# Residue replacements in a minibinder against an epoxide hydrolase domain protein

The target was a limonene-1,2-epoxide hydrolase domain-containing protein from Actinomycetota.

Target sequence: MSANDPLRTVLDFFRAFEGNDVEEAIKFVADDLEYVNVPLGFDAGTVIGPEGMRAVLGPAFAGVSRNEFIVRTTATNGDTVFVERLDRHRLANGWAELPVNGVFTVRDGKITQWRDYFDMNVFVTQMAASA

Starting binder sequence: MEEIFKELSEAIKKGDKAKILELKTQFAKEYPELSLAFTFLVQLVQKDAKNDEDVEKLMKEVKEFLKKAEKKQ

The two are predicted to dock like this:
């Protein structure tokens, strides 16, 4: 796996994110990143760039002591990376687990597109149970 | 929690993005264990609400959901 492999970039991004330190993960994204949580809609759910990630994910993870991103299946088509994974967030009463399909575009070693597809009902139920 | 949701509903109706961010940050400090759910549920209200009355209805549902989650802690 080469240093310029889009898949390697995405996997390194997840590893940087496991410490619940948005600043380490931001190093892997482009200034023009579009990050979308698809169940939240493209308009309201679109997060732009490192500043957008910081503004949304910093507060969101305030109660999370550890993130785990368990990669199951991947596929790559040129600059586009598909990642089937299980996201695990450690909260006060346990792990919130969310199956996610992510689609990424990587350009010049930086993520420019990040779209997460997941079941919103599963998300809400897991957060409530583990809080 | 009541005051944050009151202010947040007004900020959403006005489209005051700076105030919404401020209130999300305040919520994260006061209720860190609920903040992941809160962030995404409020964003869903911003996506789904069609008018001011809808904002009030949906935000009430979010508040009641989070209060139940808080009680189970």
């Amino acid at each position: 796996m080469s240093a310029n492999d889009p898949l390697r970039t995405v996997l390194d991004f997840f590893r940087a994110f496991e410490g619940n330190d948005v600043e380490e993960a931001i190093k892997f994204v482009a200034d023009d990143l579009e990050y979308v949580n698809v169940p939240l809609g493209f308009d309201a759910g679109t997060v732009i760039g490192p500043e957008g990630m910081r503004a949304v994910l910093g507060p969101a993870f305030a109660g999370v002591s550890r993130n785990e991103f368990i990669v199951r299946t991947t596929a790559t088509n040129g600059d586009t990376v598909f990642v089937e994974r299980l996201d695990r967030h450690r909260l006060a009463n346990g792990w919130a687990e969310l199956p996610v399909n992510g689609v990424f575009t990587v350009r010049d070693g930086k993520i420019t597109q990040w779209r997460d597809y997941f079941d919103m009902n599963v998300f809400v139920t897991q957060m409530a149970a583990s809080a | 929690m009541e005051e944050i949701f009151k202010e947040l509903s007004e900020a959403i109706k006005k489209g005051d993005k700076a105030k919404i961010l401020e209130l999300k940050t305040q919520f994260a400090k006061e209720y860190p264990e609920l903040s992941l759910a809160f962030t995404f549920l409020v964003q869903l209200v911003q996506k789904d609400a069609k008018n001011d009355e809808d904002v009030e209805k949906l935000m009430k549902e979010v508040k009641e959901f989070l209060k139940k989650a808080e009680k189970k802690q």

All structures and outcomes described here were predicted by computation, not measured.

## 1. A28I+P32M+E33S+L36W

The replacements A28I+P32M+E33S+L36W were made, and the predicted outcome was a large decline in binding. Originally, binder A28 met target P59, binder P32 and E33 flanked target G63, and binder L36, on helix 3, lay among target A60, F61, H89, F123 and M127. The variant could not be placed reliably. Tryptophan may have overfilled that largely hydrophobic pocket, although no replacement was isolated.

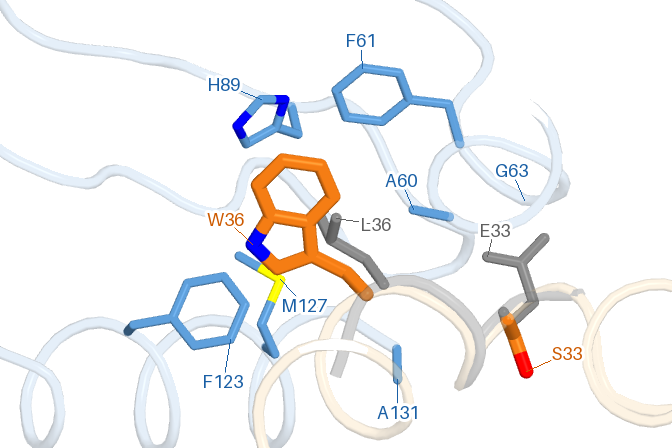
L36W and E33S, laid onto the earlier pose near target A60, F61, G63, H89, F123 and M127, with old side chains gray, new ones orange and target residues blue. In every panel, a dashed line is a polar contact in that particular model; the text follows the consensus of the predictions, so the two can differ.

## 2. L21Y+L36R

Binding was modelled for L21Y+L36R, and the result was a loss relative to the running best, still the starting design. Binder L21, on helix 2, had rested against target A55, but the variant's position was uncertain. Burying a charged arginine beside target F61, F123 and M127 was a plausible cost, though it could not be separated from the effect of the tyrosine.

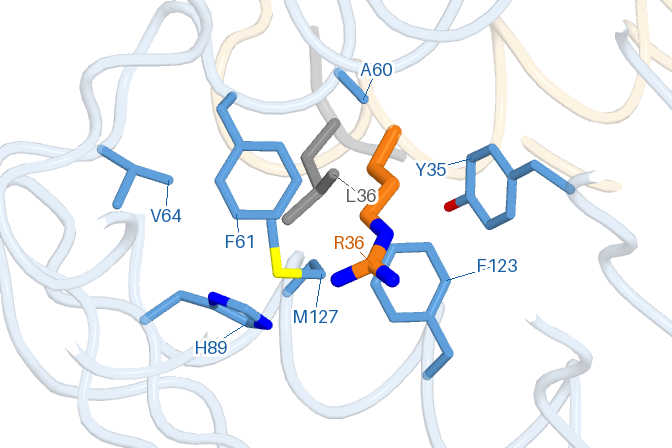
L36R with target Y35, A60, F61, V64, H89, F123 and M127.

## 3. F40M

Predicted engagement of the target by the F40M variant intensified. On binder helix 3, phenylalanine had contacted target N37, L40, F118 and F123. Methionine exchanged the polar N37 for target M120 and kept the others, suggesting that a flexible chain fitted this hydrophobic patch better than a rigid ring. Although binder L41 and A69 lost their packing against target V124 and A128, respectively, F40M was carried forward.

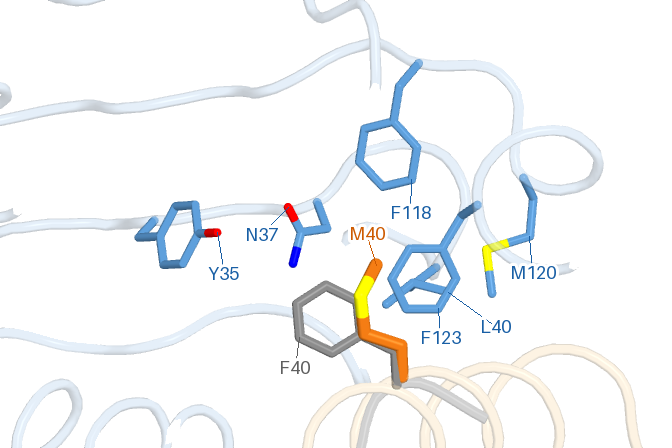
F40M with target Y35, N37, L40, F118, M120 and F123.

## 4. L21N+K24Q+E33K+K47E

L21N+K24Q+E33K+K47E was predicted to render the binder less potent than the running best. Binder N21 only grazed target A55, and position 24 remained marginal. Binder K33 lost contact with target G63 and the hydrogen bond to the A92 backbone, while binder E47 lost target P39. The hydrogen bond from binder S35 to target P59 also disappeared, so the decline may have reflected several scattered losses.

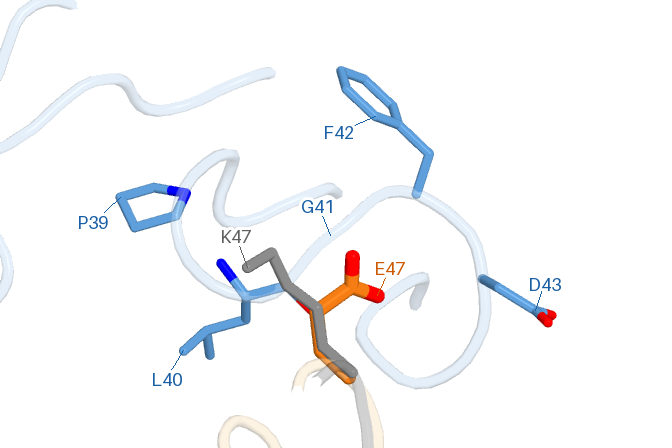
K47E with target P39, L40, G41, F42 and D43.

## 5. A28G+S35G+V55A+A69M

For A28G+S35G+V55A+A69M, predicted binding deteriorated. The glycines removed the packing of binder A28 against target P59 and the hydrogen bond from binder S35 to that residue's backbone, and they may also have loosened their helices. On binder helix 4, position 55 made no steady contact with the target, whereas M69 reached target M127. That new contact evidently did not offset the other changes.

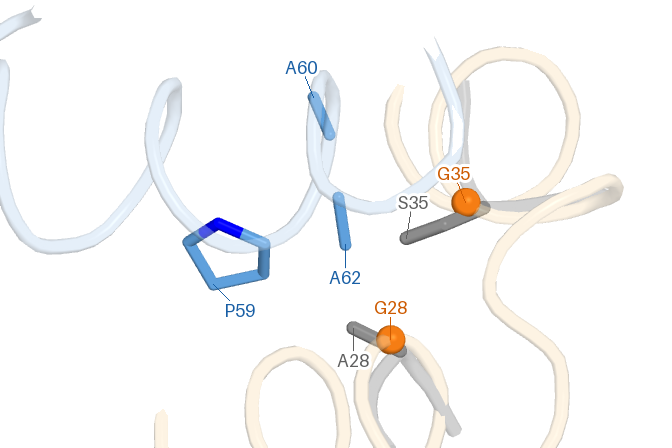
S35G and A28G with target P59, A60 and A62.

## 6. K72Y

Once K72Y was made, the modelled interaction was severely undermined. Binder K72, at the end of helix 4, had hydrogen-bonded to the backbone of target A128. A stiff aromatic side chain may have been unable to mimic the flexible lysine, but without a dependable model of the variant complex, the size of the loss remained unexplained.

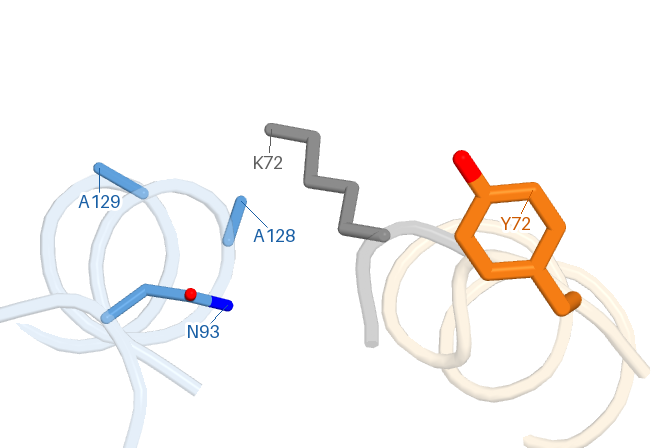
K72Y, laid onto the earlier pose, with target N93, A128 and A129.

## 7. L36E

The replacement L36E was made, and the predicted outcome was a steep decline in binding. Binder L36 had sat against target F61, H89, F123 and M127, with its backbone hydrogen-bonded to that of target A60. Glutamate alone left no reliable binding arrangement, probably because these mostly nonpolar surroundings could not compensate a carboxylate for its lost water.

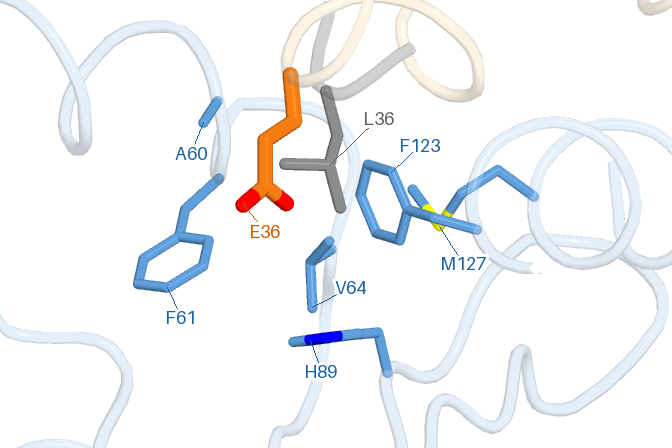
L36E with target A60, F61, V64, H89, F123 and M127.

## 8. L44A

Binding was modelled for L44A, and the result was a large loss relative to the running best. Binder L44, on helix 3, had bridged target L40 and M120. Alanine only brushed the former and no longer reached the latter, and binder E33 also lost target G63. The shorter side chain probably left a gap in the hydrophobic patch shared with binder M40.

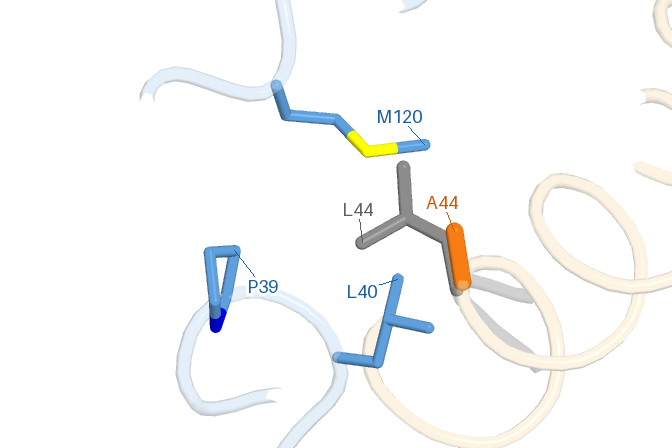
L44A with target P39, L40 and M120.

## 9. T39S+L44V

Predicted engagement of the target by T39S+L44V waned sharply. Both replacements trimmed helix 3 side chains, binder T39 having faced target A60 and binder L44 having faced target L40 and M120. No trustworthy complex emerged. Insufficient reach at position 44 would agree with L44A, although serine may have contributed.

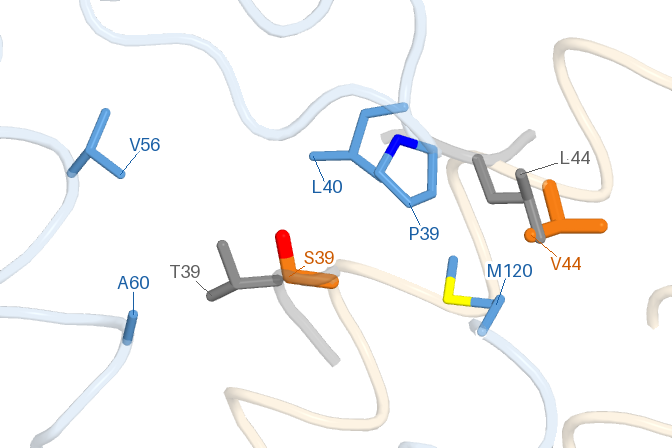
L44V and T39S with target P39, L40, V56, A60 and M120.

## 10. A69M

A69M was predicted to render the binder more potent than the running best. Binder A69 had scarcely reached target A131, whereas methionine lay against both M127 and A131 on that target helix. The added hydrophobic reach apparently outweighed a lost contact between binder E33 and target G63. A69M was carried forward, and its benefit alone suggested that the accompanying replacements had caused the loss in trial 5.

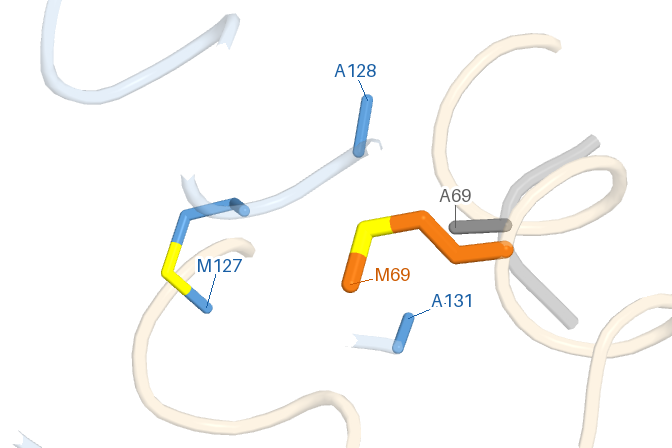
A69M with target M127, A128 and A131.

## 11. L21R+T25R

For L21R+T25R, predicted binding persisted essentially unchanged. On helix 2, binder R21 met target A55 as leucine had, and position 25 still only skimmed target P59. These positions seemed exposed enough to tolerate charge without profiting from it, and the replacements were not retained.

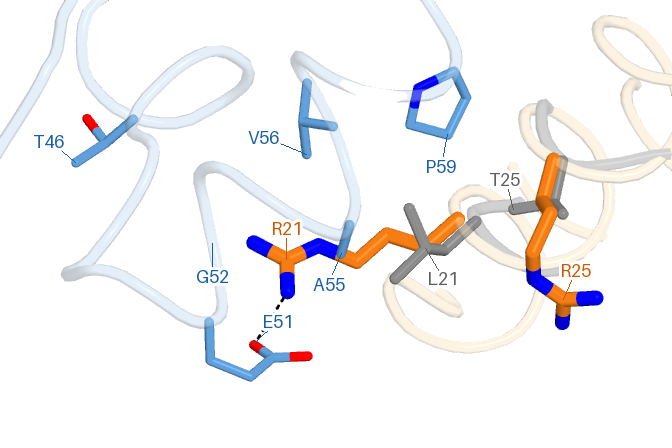
L21R and T25R with target E51, A55, V56 and P59.

## 12. E33Q+A37E

Once E33Q+A37E was made, the modelled interaction was greatly weakened. This occurred even though binder Q33 gained hydrogen bonds to the backbones of target G63 and A92. Binder E37 met target M127 as alanine had, but binder M69 lost M127 and binder F65 lost target A128. A larger, charged residue at position 37 may have disturbed the packing of helix 4, though it was not tested alone.

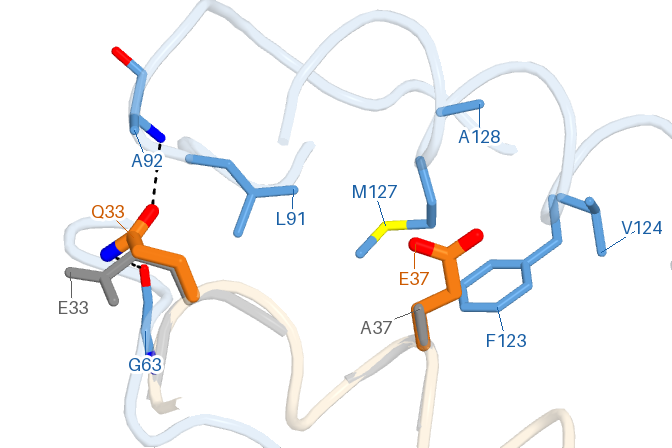
E33Q and A37E with target G63, A92, M127 and A128.

## 13. K24F+T39V

The replacements K24F+T39V were made, and the predicted outcome was an improvement in binding. Binder F24 settled against target P59, which lysine had hardly reached, consistent with the favorable stacking of aromatic rings on proline. Binder V39 kept the contact with target A60 while exchanging a hydroxyl for a methyl group. Elsewhere, binder K17 formed a salt bridge with target D43, and binder L36 and F65 gained packing against target A60 and M127, respectively. Both replacements were carried forward, their separate contributions unresolved.

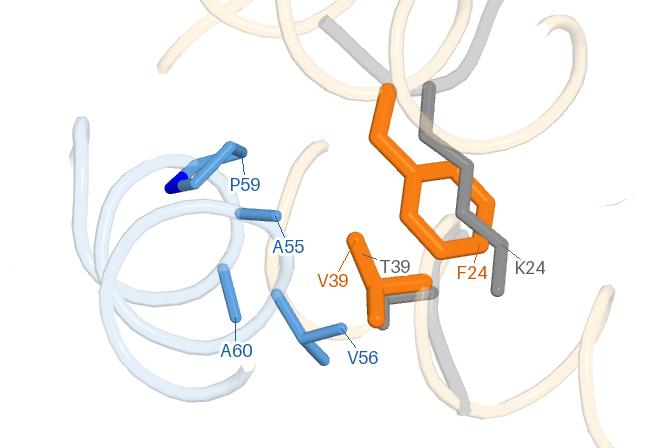
T39V and K24F with target A55, V56, P59 and A60.

## 14. L21F+L41F

Binding was modelled for L21F+L41F, and the result was approximate parity with the running best. Binder F21 reached target V56 as well as A55. Binder F41 met target M120, F123, V124 and M127, where leucine had made only glancing contact. The contacts did not explain why this broader packing brought no gain, and the pair was not retained.

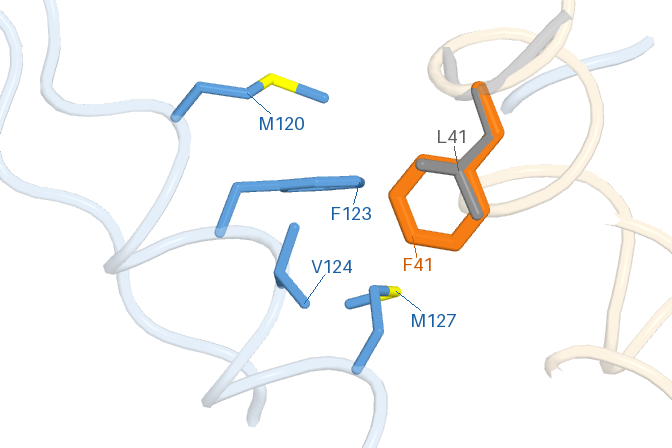
L41F with target M120, F123, V124 and M127.

## 15. E33D+S35R+L36F+F65W

Predicted engagement of the target by E33D+S35R+L36F+F65W fell steeply. Binder E33 and S35 had hydrogen-bonded to the backbones of target A92 and P59, binder L36 had occupied its pocket, and binder F65 had covered target V124, M127 and A128. The variant had no well-defined placement. Crowding by the larger side chains was plausible, but no single replacement could be blamed.

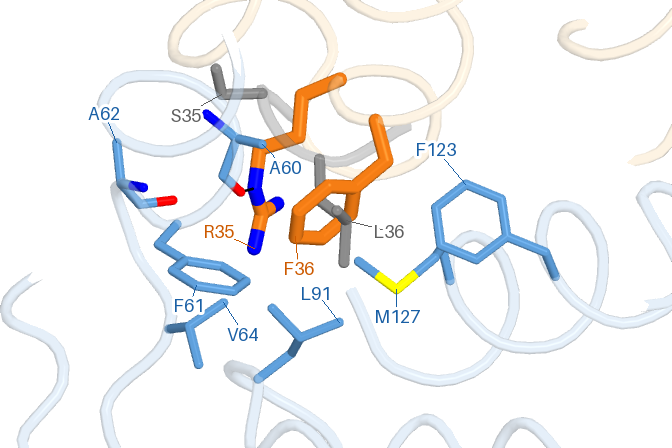
L36F and S35R with target A60, F61, A62, F123 and M127.

## 16. P32H+M69Q

P32H+M69Q was predicted to render the binder far less potent than the running best. Binder P32 had rested on target A62 and shared a backbone hydrogen bond with target G63, while binder M69 had covered target M127 and A131. Both sites received more polar side chains, and either could have been responsible, since the complex was no longer modelled with confidence.

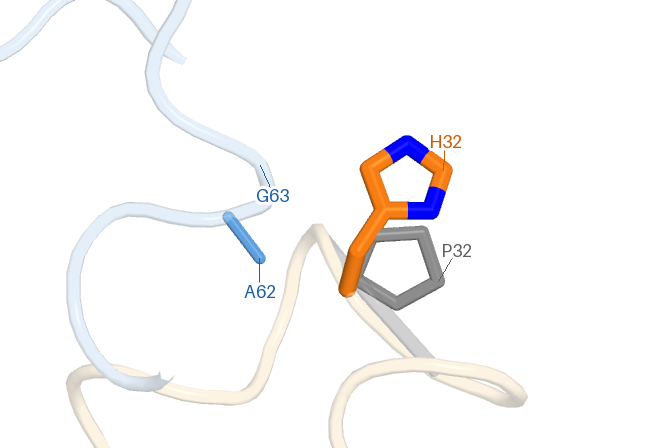
P32H in the double variant, laid onto the earlier pose, with target A62 and G63.

## 17. P32H

For P32H alone, predicted binding deteriorated greatly. The binder again lacked a reliable placement, so M69Q was not needed for a loss of this size. Proline, at the start of binder helix 3, may have held the backbone in position for its hydrogen bond to target G63 while fitting compactly against target A62.

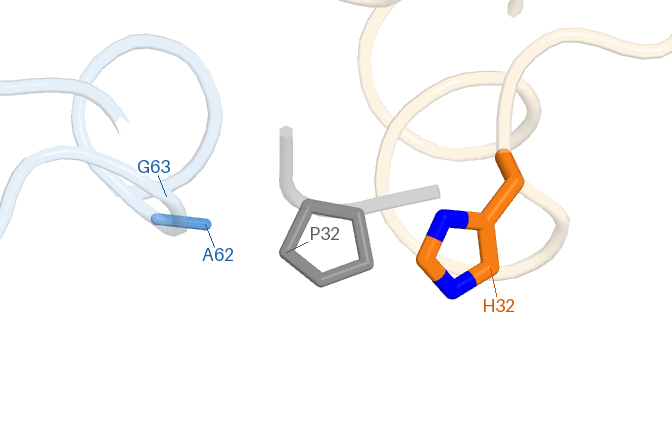
P32H alone, laid onto the earlier pose, with target A62 and G63.

## 18. F5L+L21Y+Q43R+M69L

Once F5L+L21Y+Q43R+M69L was made, the modelled interaction was strengthened. On helix 3, binder R43 kept glutamine's contact with target L40 and its hydrogen bond to the target A44 backbone. It also reached target V56 and bonded to the target G45 backbone, a role suited to a long side chain rich in hydrogen-bond donors.

Binder Y21 and F24 both gained target V56. Binder L69 exchanged target M127 for A128 while keeping A131, whose backbone now hydrogen-bonded to binder Q73. Position 5, on binder helix 1, had no steady target contact before or after. All four replacements were carried forward, with none individually credited. The acceptance of L21Y here pointed to L36R as the likelier liability in trial 2.

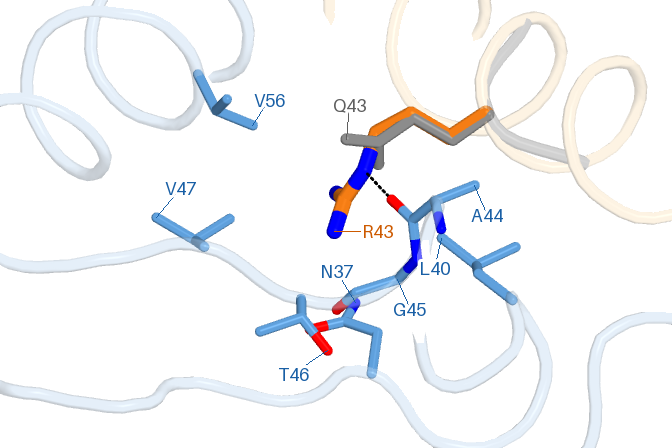
Q43R with target L40, A44, G45 and V56.

## 19. E33N

The replacement E33N was made, and the predicted outcome was no appreciable change in binding. By this stage binder E33 lay only at the fringe of target G63, L91, A92 and A131, and asparagine was similarly peripheral, which probably explained the tolerance. Binder L36 gained contact with target L91 without evident benefit, and E33N was not retained.

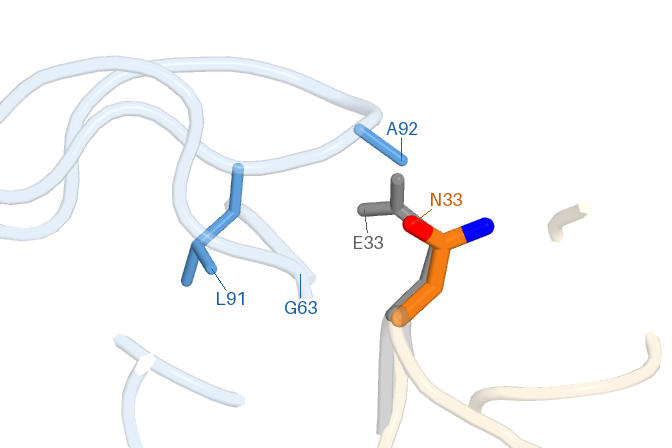
E33N with target G63, L91 and A92.

## Final design and preferences of the target

The best design overall came from trial 18 and carried F5L+L21Y+K24F+T39V+F40M+Q43R+A69L relative to the start. Its predicted binding was far better than that of the starting design, and its interface was modelled with confidence.

Final binder sequence: MEEILKELSEAIKKGDKAKIYELFTQFAKEYPELSLAFVMLVRLVQKDAKNDEDVEKLMKEVKEFLKKLEKKQ

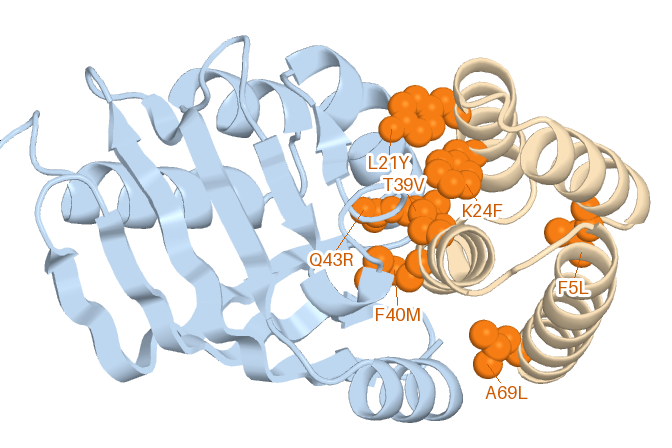
The final complex, with the target pale blue, the binder pale orange and side chains that differ from the start as orange spheres.

The predictions favored an interface carried by nonpolar side chains on binder helix 3. Leucine at 36 occupied the pocket of target F61, H89, F123 and M127. Flexible methionine at 40 and leucine at 44 together covered target L40, F118, M120 and F123. Hydrogen bonds to the target backbone framed this packing, supplied by the backbones of binder P32 and L36 and by binder S35 and R43.

On the flanks, the predictions favored a longer aliphatic residue at binder position 69, next to F65, against the end of the target's last helix. Aromatic residues at binder positions 21 and 24 covered target A55, V56 and P59, although these, like V39 and R43, were supported only in combinations.

The predictions disfavored charge at binder position 36, shortening at 44, histidine for P32 and tyrosine for K72. Less certainly, because other replacements accompanied them, they also disfavored aromatic rings at 36, glutamate at 37 and glycines at 28 and 35. Additional contacts alone, such as those of binder Q33 or F41, did not ensure better predicted binding.